# Shaping a minibinder for an ArsR-type protein

Our target was a bacterial HTH arsR-type domain-containing protein.

Target sequence: MDGDLFKAIGDATRRTILDELTEKDGQTLFEICGRLTMKHGSTSSRQAISQHLAMLEQAGLVRTRRQGRYKFHHIDTSPLRSIVERWPIDREEPNP

Starting binder: DEIEEILEEFAGIDEEIPQEIYRNFYEEYRRLVEENGLSPEQKKRLFALFIEFLKEDFEELAAQ

This is the structural model for those sequences.
């Protein structure tokens, strides 16, 4: 299993960031920081949240897209599929 | 209106830069306030965050 993926989801703040992007995809850094501050009581600095986002991007869980002066962050859960493929949730096998 | 009063406090630095950056963040700030039923404490924290973003983006642009 890719160590970057497990490291990326092992932090509570990073999991919360993914939750917020699942609720509303395509957010700027300000939107993410604001949602963490208001809804989750975060005291993390802008720099700390930006570093969290970089780690999520390195693991493939976040993609960025620039549009004008904005940088939008989008969730991409496809890397998580490797976990389910390695340890499947569904144990039913087709009958031969 | 409160956001506009704060922007007036920043206006003496570089109105064109803060105004463009202000508009980008103001719409996001306003939406968060309106959609989430914020307590006065939450509004204060979000406003402080908004100010920090304006200062940091202004400093970044000035450094270029």

Every structure and binding outcome here was computed, not measured.

## Around the target's Phe30

We began with Glu28Gln and Phe50Ala in the binder. Both old residues touched the target's Phe30, and the glutamate also hydrogen-bonded to its Thr28 and lay against its Glu31. The pair was expected to raise affinity, and was kept. Gln28 preserved the hydrogen bond and reached the target's Tyr70, while Ala50 still touched Phe30. Removing a negative charge beside Glu31 may have helped.

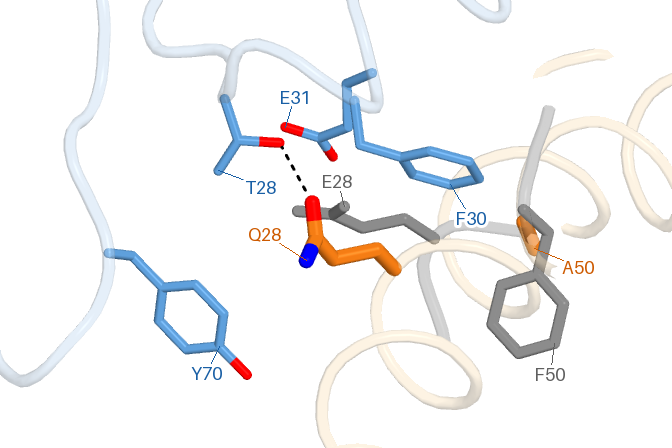
Glu28Gln and Phe50Ala, old side chains gray and new ones orange, with the target's Thr28, Phe30, Glu31 and Tyr70 in blue. These views use one predicted model apiece and draw its polar contacts as dashes; the description keeps to bonds found in a majority of the models.

Next came Leu46Val and Phe53Ser. The leucine rested on the target's Phe30 and Met38, the phenylalanine on its Leu29, Phe30, Cys33 and Arg46. Following these changes, predicted binding was far weaker. No reliable pose emerged, perhaps because a small, polar serine cannot cover that largely oily patch.

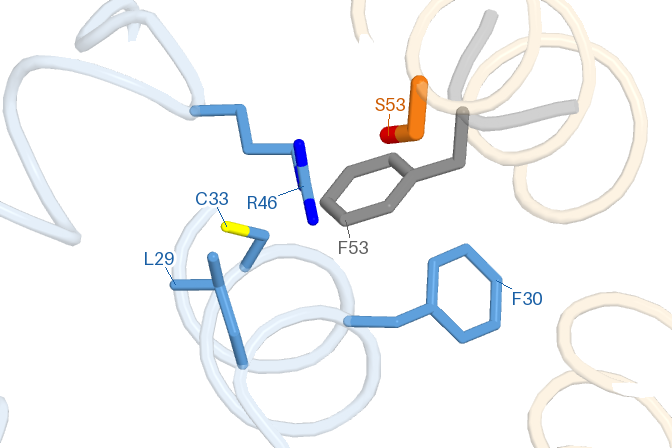
Phe53Ser with the target's Leu29, Phe30, Cys33 and Arg46.

Back on the running best, Glu35Asp, Ala50Asp and Phe53Met altered a salt bridge to the target's Lys24 and two contacts with its Phe30. With these in place, modelled binding fell sharply, leaving no trustworthy pose. Putting a charge against Phe30 was one plausible cost.

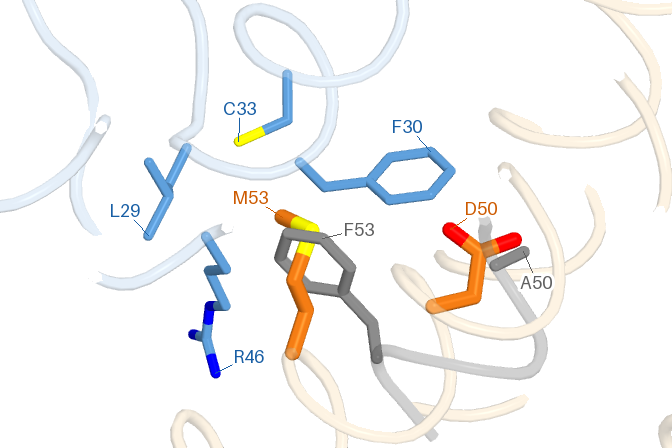
Phe53Met and Ala50Asp near the target's Leu29, Phe30, Cys33 and Arg46.

Then we had Glu27Trp, Gln42Asp, Ala50Lys and Phe53Asn. Glu27 had hydrogen-bonded to the target's Tyr70, Gln42 grazed its Met38, and the others touched its Phe30. Computationally, this binder compared very unfavorably with the running best. It could not be placed reliably, possibly because polar groups again faced the oily patch.

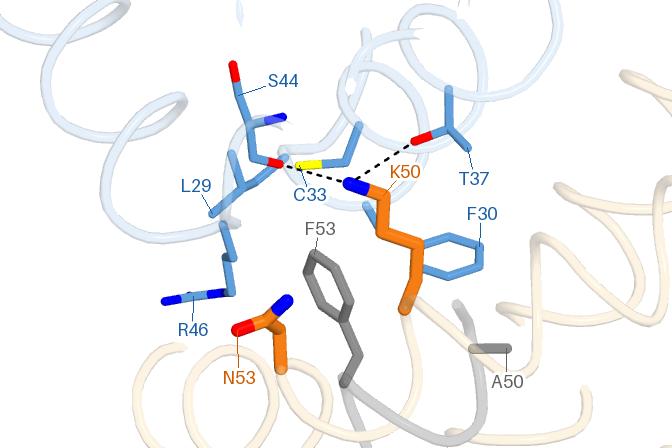
Phe53Asn and Ala50Lys near the target's Phe30, Cys33 and Arg46.

## Along the binder's second and third helices

Now consider Ile6Val, Phe25Tyr, Glu35Asp and Asn36Leu. The first two positions had no steady contact, while Glu35 paired with the target's Lys24 and Asn36 hydrogen-bonded to its Arg35. Against the running best, this set was predicted to make a far better binder, and it went forward.

Tyr25 met the target's Phe30, Asp35 bridged both its Lys24 and Arg35, and Leu36 lay against its Arg35, Met38 and Lys39. Lysine and arginine have greasy stems beneath their charged tips, so an acid and a leucine could both suit them, though we cannot credit any one change.

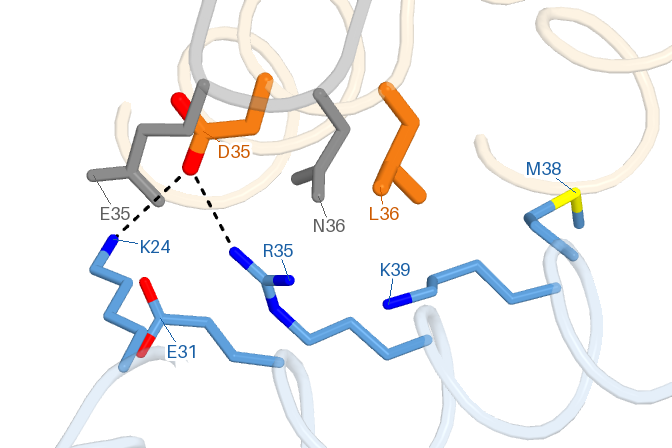
Glu35Asp and Asn36Leu with the target's Lys24, Arg35, Met38 and Lys39.

Phe53Tyr added just a hydroxyl to the ring lying on the target's Leu29, Phe30, Cys33 and Arg46. So here was the deal: it bound worse in the prediction. The packing survived, but a backbone hydrogen bond with Arg46 vanished, suggesting that the hydroxyl disturbed a close fit.

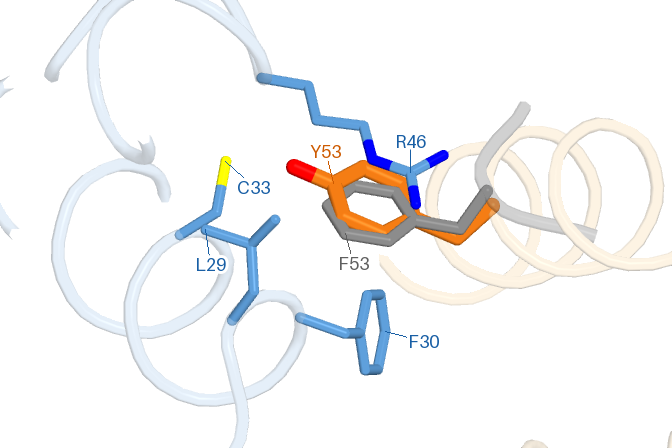
Phe53Tyr with the target's Leu29, Phe30, Cys33 and Arg46.

Ile21Gln replaced a side chain resting on the target's Arg69. It was expected to leave affinity about intact, and was not adopted. Glutamine made no lasting contact, so that packing apparently mattered little.

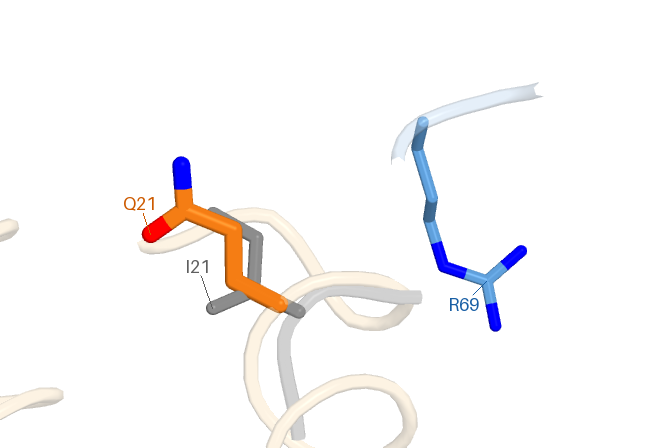
Ile21Gln beside the target's Arg69.

The next step combined Asp14Pro, in a loop without steady contact, Asn24Ala, at the target's Tyr70, and Leu46Thr, at its Phe30 and Met38. Following these changes, the binder was predicted to bind more strongly, and became the running best. Ala24 still touched Tyr70 but lost a backbone hydrogen bond, and Thr46 only brushed its partners. The contacts did not explain the gain; perhaps proline stiffened the loop.

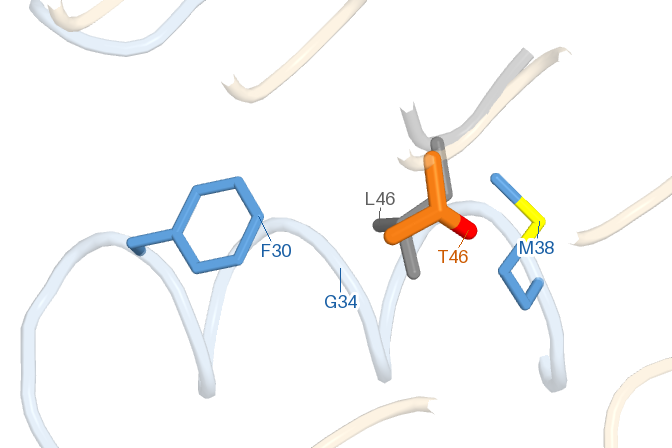
Leu46Thr with the target's Phe30, Gly34 and Met38.

What about Arg31Tyr? The arginine formed a salt bridge with the target's Glu31 but sat near its positive Lys24. With tyrosine in place, computed binding fell. The ring leaned on Lys24, and the binder's Asp35 lost its pairing with that lysine. Giving up two salt bridges probably outweighed the relief from repulsion.

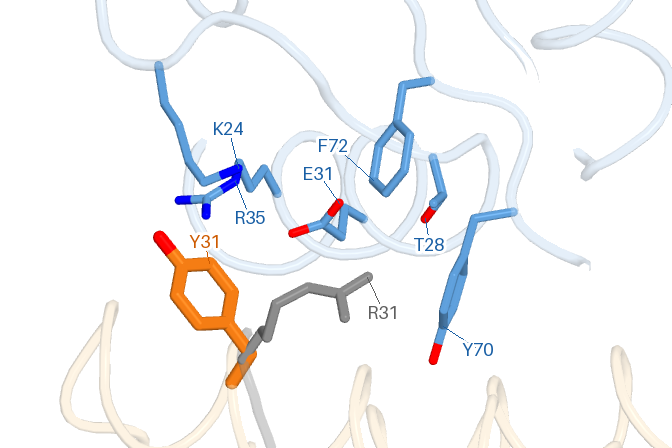
Arg31Tyr near the target's Lys24, Glu31 and Arg35.

## The binder's loops and neighboring helices

Ile13Leu changed a loop residue with no regular target contact. Computationally, it bound comparably to the running best, which stayed. Leucine found no partner either.

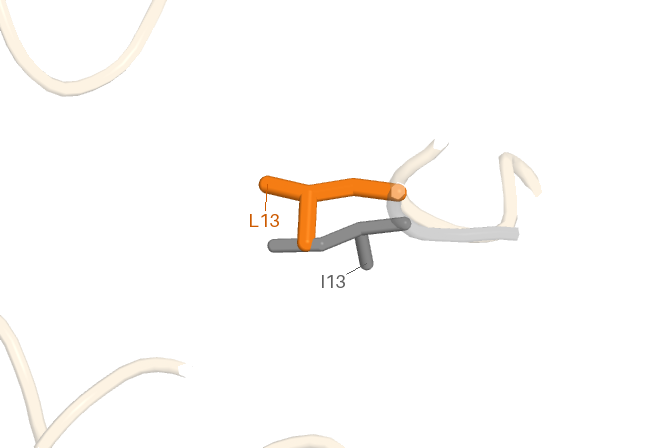
Ile13Leu, with no target residue near enough to draw.

Then came Glu20Lys, Glu27Asp, Leu32Ile and Leu38Phe, at residues contacting the target's Arg69, Tyr70, Gly34 and Met38, respectively. Together they were predicted to leave a poorer binder. Ile32 and Phe38 maintained packing, but Lys20 hardly reached Arg69, the shorter Asp27 lost the hydrogen bond to Tyr70, and the binder's Asp35 lost its bridge to the target's Arg35. Weakened polar contacts may have been responsible.

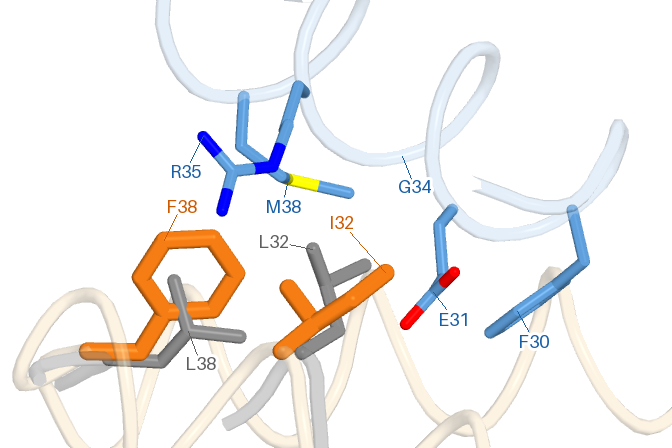
Leu32Ile and Leu38Phe with the target's Glu31, Gly34 and Met38.

Take Glu20Gln, Gln28Trp, Leu36Tyr and Phe53Asp. Among the old residues' partners were, in order, the target's Arg69, Thr28, Lys39 and Phe30. The verdict from the prediction was far worse binding, with no dependable pose. A charge on the oily patch or crowding by tryptophan could each have contributed.

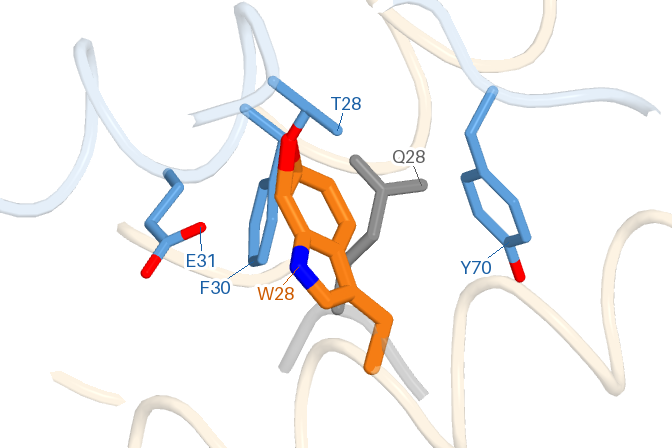
Gln28Trp with the target's Thr28, Phe30, Glu31 and Tyr70.

Glu27Arg and Thr46Ser replaced a hydrogen-bond partner of the target's Tyr70 and a residue skimming its Phe30 and Met38. They were expected to leave affinity roughly unchanged, and were not kept. Both new residues made only glancing contact, so the hydrogen bond looked dispensable.

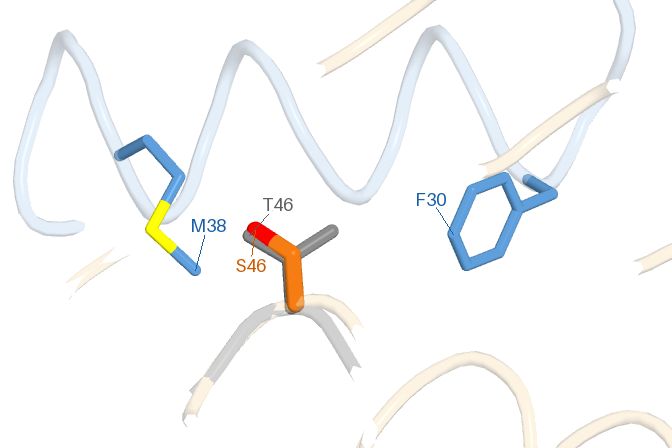
Thr46Ser with the target's Phe30 and Met38.

Next were Leu36Arg, Leu38Ile and Glu56Arg. The leucines covered the target's Arg35, Lys39 and Met38, and the glutamate paired with its Arg46. Following these changes, modelled binding was far weaker, and no convincing pose remained. Both new arginines would have faced positive target residues, making repulsion a likely cause.

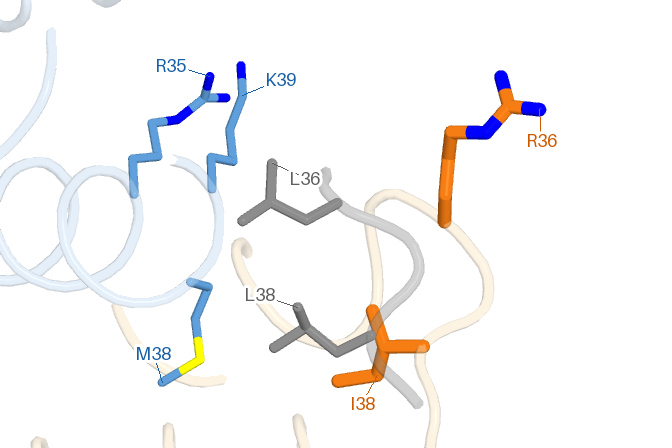
Leu36Arg and Leu38Ile, laid onto the earlier design's pose, with the target's Arg35, Met38 and Lys39.

## The binder's helical face and its edges

Pro18Lys changed a second-helix residue with no steady target contact. With lysine in place, predicted binding rose, and the change was carried forward. Lys18 had no steady partner either, but the binder's Ile21 now met the target's Arg69, and Tyr25 and Tyr29 settled on the target's Phe30. Proline constrains the backbone, so removing it may have let the helix seat better.

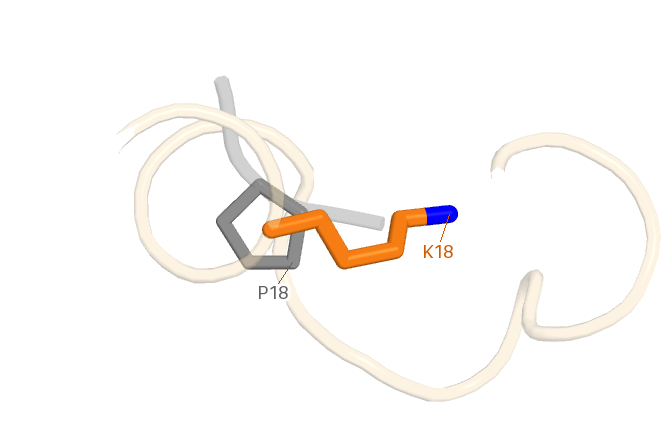
Pro18Lys, with no target residue close enough to show.

We moved to Tyr29Phe, Leu32Thr, Gln42Ile and Leu49Trp. The first three old residues touched the target's Phe30, Gly34 and Met38, respectively, and Leu49 its Phe30 and Cys33. Computationally, this variant compared very poorly with the running best. Trp49 traded Phe30 for the target's Thr37, Phe29 and Thr32 made only faint contact, and Ile42 made none consistently. Looser packing around Phe30 probably hurt.

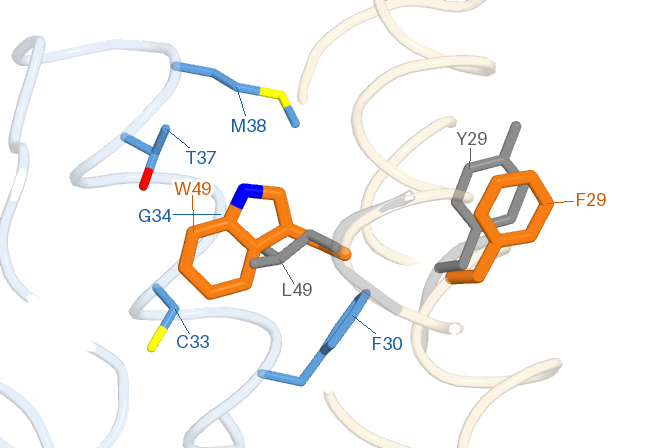
Leu49Trp and Tyr29Phe with the target's Phe30, Cys33 and Thr37.

Ile21Tyr, Tyr25Leu and Thr46Val changed one contact with the target's Arg69 and two with its Phe30. They were predicted to leave binding essentially unchanged, so the running best stood. Tyr21 added a hydrogen bond to Arg69 and the other two stayed on Phe30, while the binder's Glu27 lost its bond to the target's Tyr70. These positions seemed to accept alternatives.

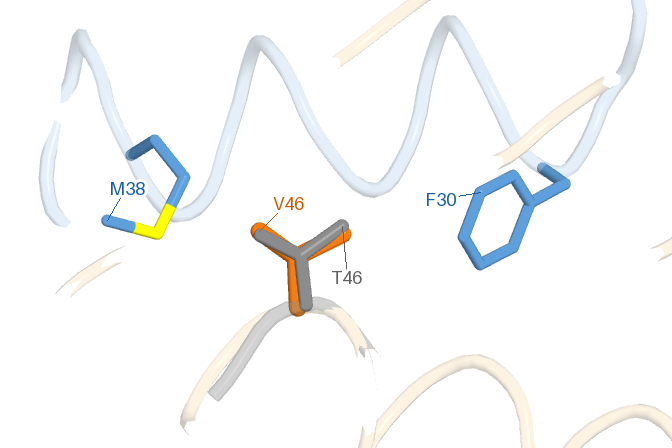
Thr46Val with the target's Phe30 and Met38.

Glu20Leu and Leu32Phe replaced residues salt-bridging the target's Arg69 and resting on its Gly34. So how did this pair fare? It was predicted to bind worse. Leu20 merely lay against Arg69, and Phe32 spread across the target's Glu31, Gly34, Arg35 and Met38, while the binder's Asp35 lost its bridge to Arg35. Broader packing apparently could not repay two lost salt bridges.

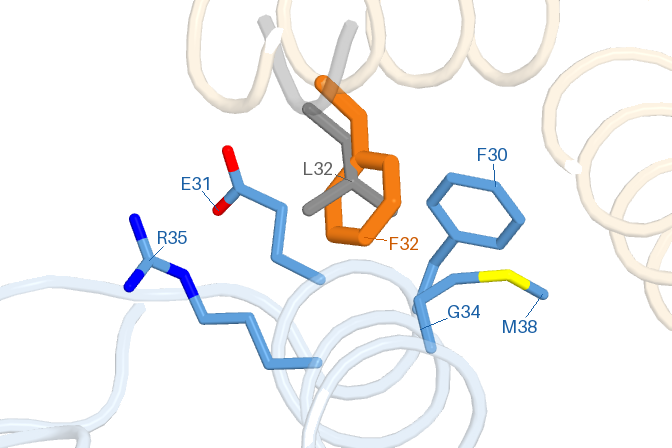
Leu32Phe with the target's Glu31, Gly34, Arg35 and Met38.

## The whole interface

The overall best was the design that gained Pro18Lys, predicted to bind far better than the start. It also carried Ile6Val, Asp14Pro, Asn24Ala, Phe25Tyr, Glu28Gln, Glu35Asp, Asn36Leu, Leu46Thr and Phe50Ala.

Final binder: DEIEEVLEEFAGIPEEIKQEIYRAYYEQYRRLVEDLGLSPEQKKRTFALAIEFLKEDFEELAAQ

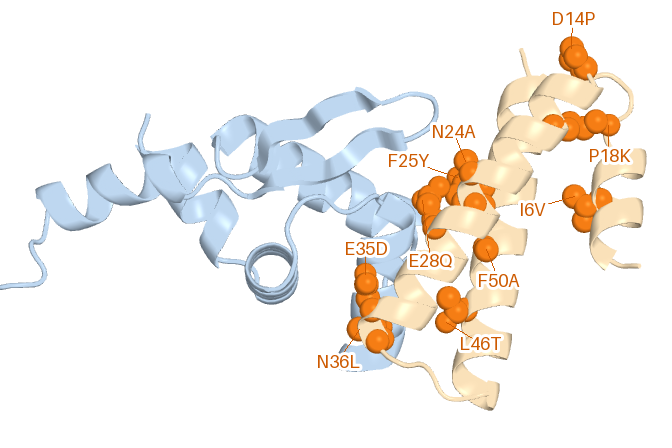
The final complex, target pale blue and binder pale orange, with side chains that differ from the start as orange spheres.

So what did this target want? The predictions favored an uncharged, largely hydrophobic cradle for its Phe30, built from the binder's Tyr25, Tyr29, Thr46, Leu49, Ala50 and Phe53, with neutral Gln28 hydrogen-bonding alongside. Every variant replacing Phe53 fared worse, though only tyrosine was tested alone. Binder positions 21, 27 and 46 were more forgiving.

Around that core, they favored acids facing the target's positive charges: the binder's Glu20 at Arg69, Asp35 at Lys24 and Arg35, and Glu56 and Asp57 at Arg46. They also favored the binder's Arg31 opposite the target's Glu31, and designs with leucines at positions 32, 36 and 38.

They argued against proline at binder position 18 and, mostly from combined changes, against charges on the Phe30 patch, positive residues facing positive ones, and bulkier rings that came at the price of salt bridges or existing packing.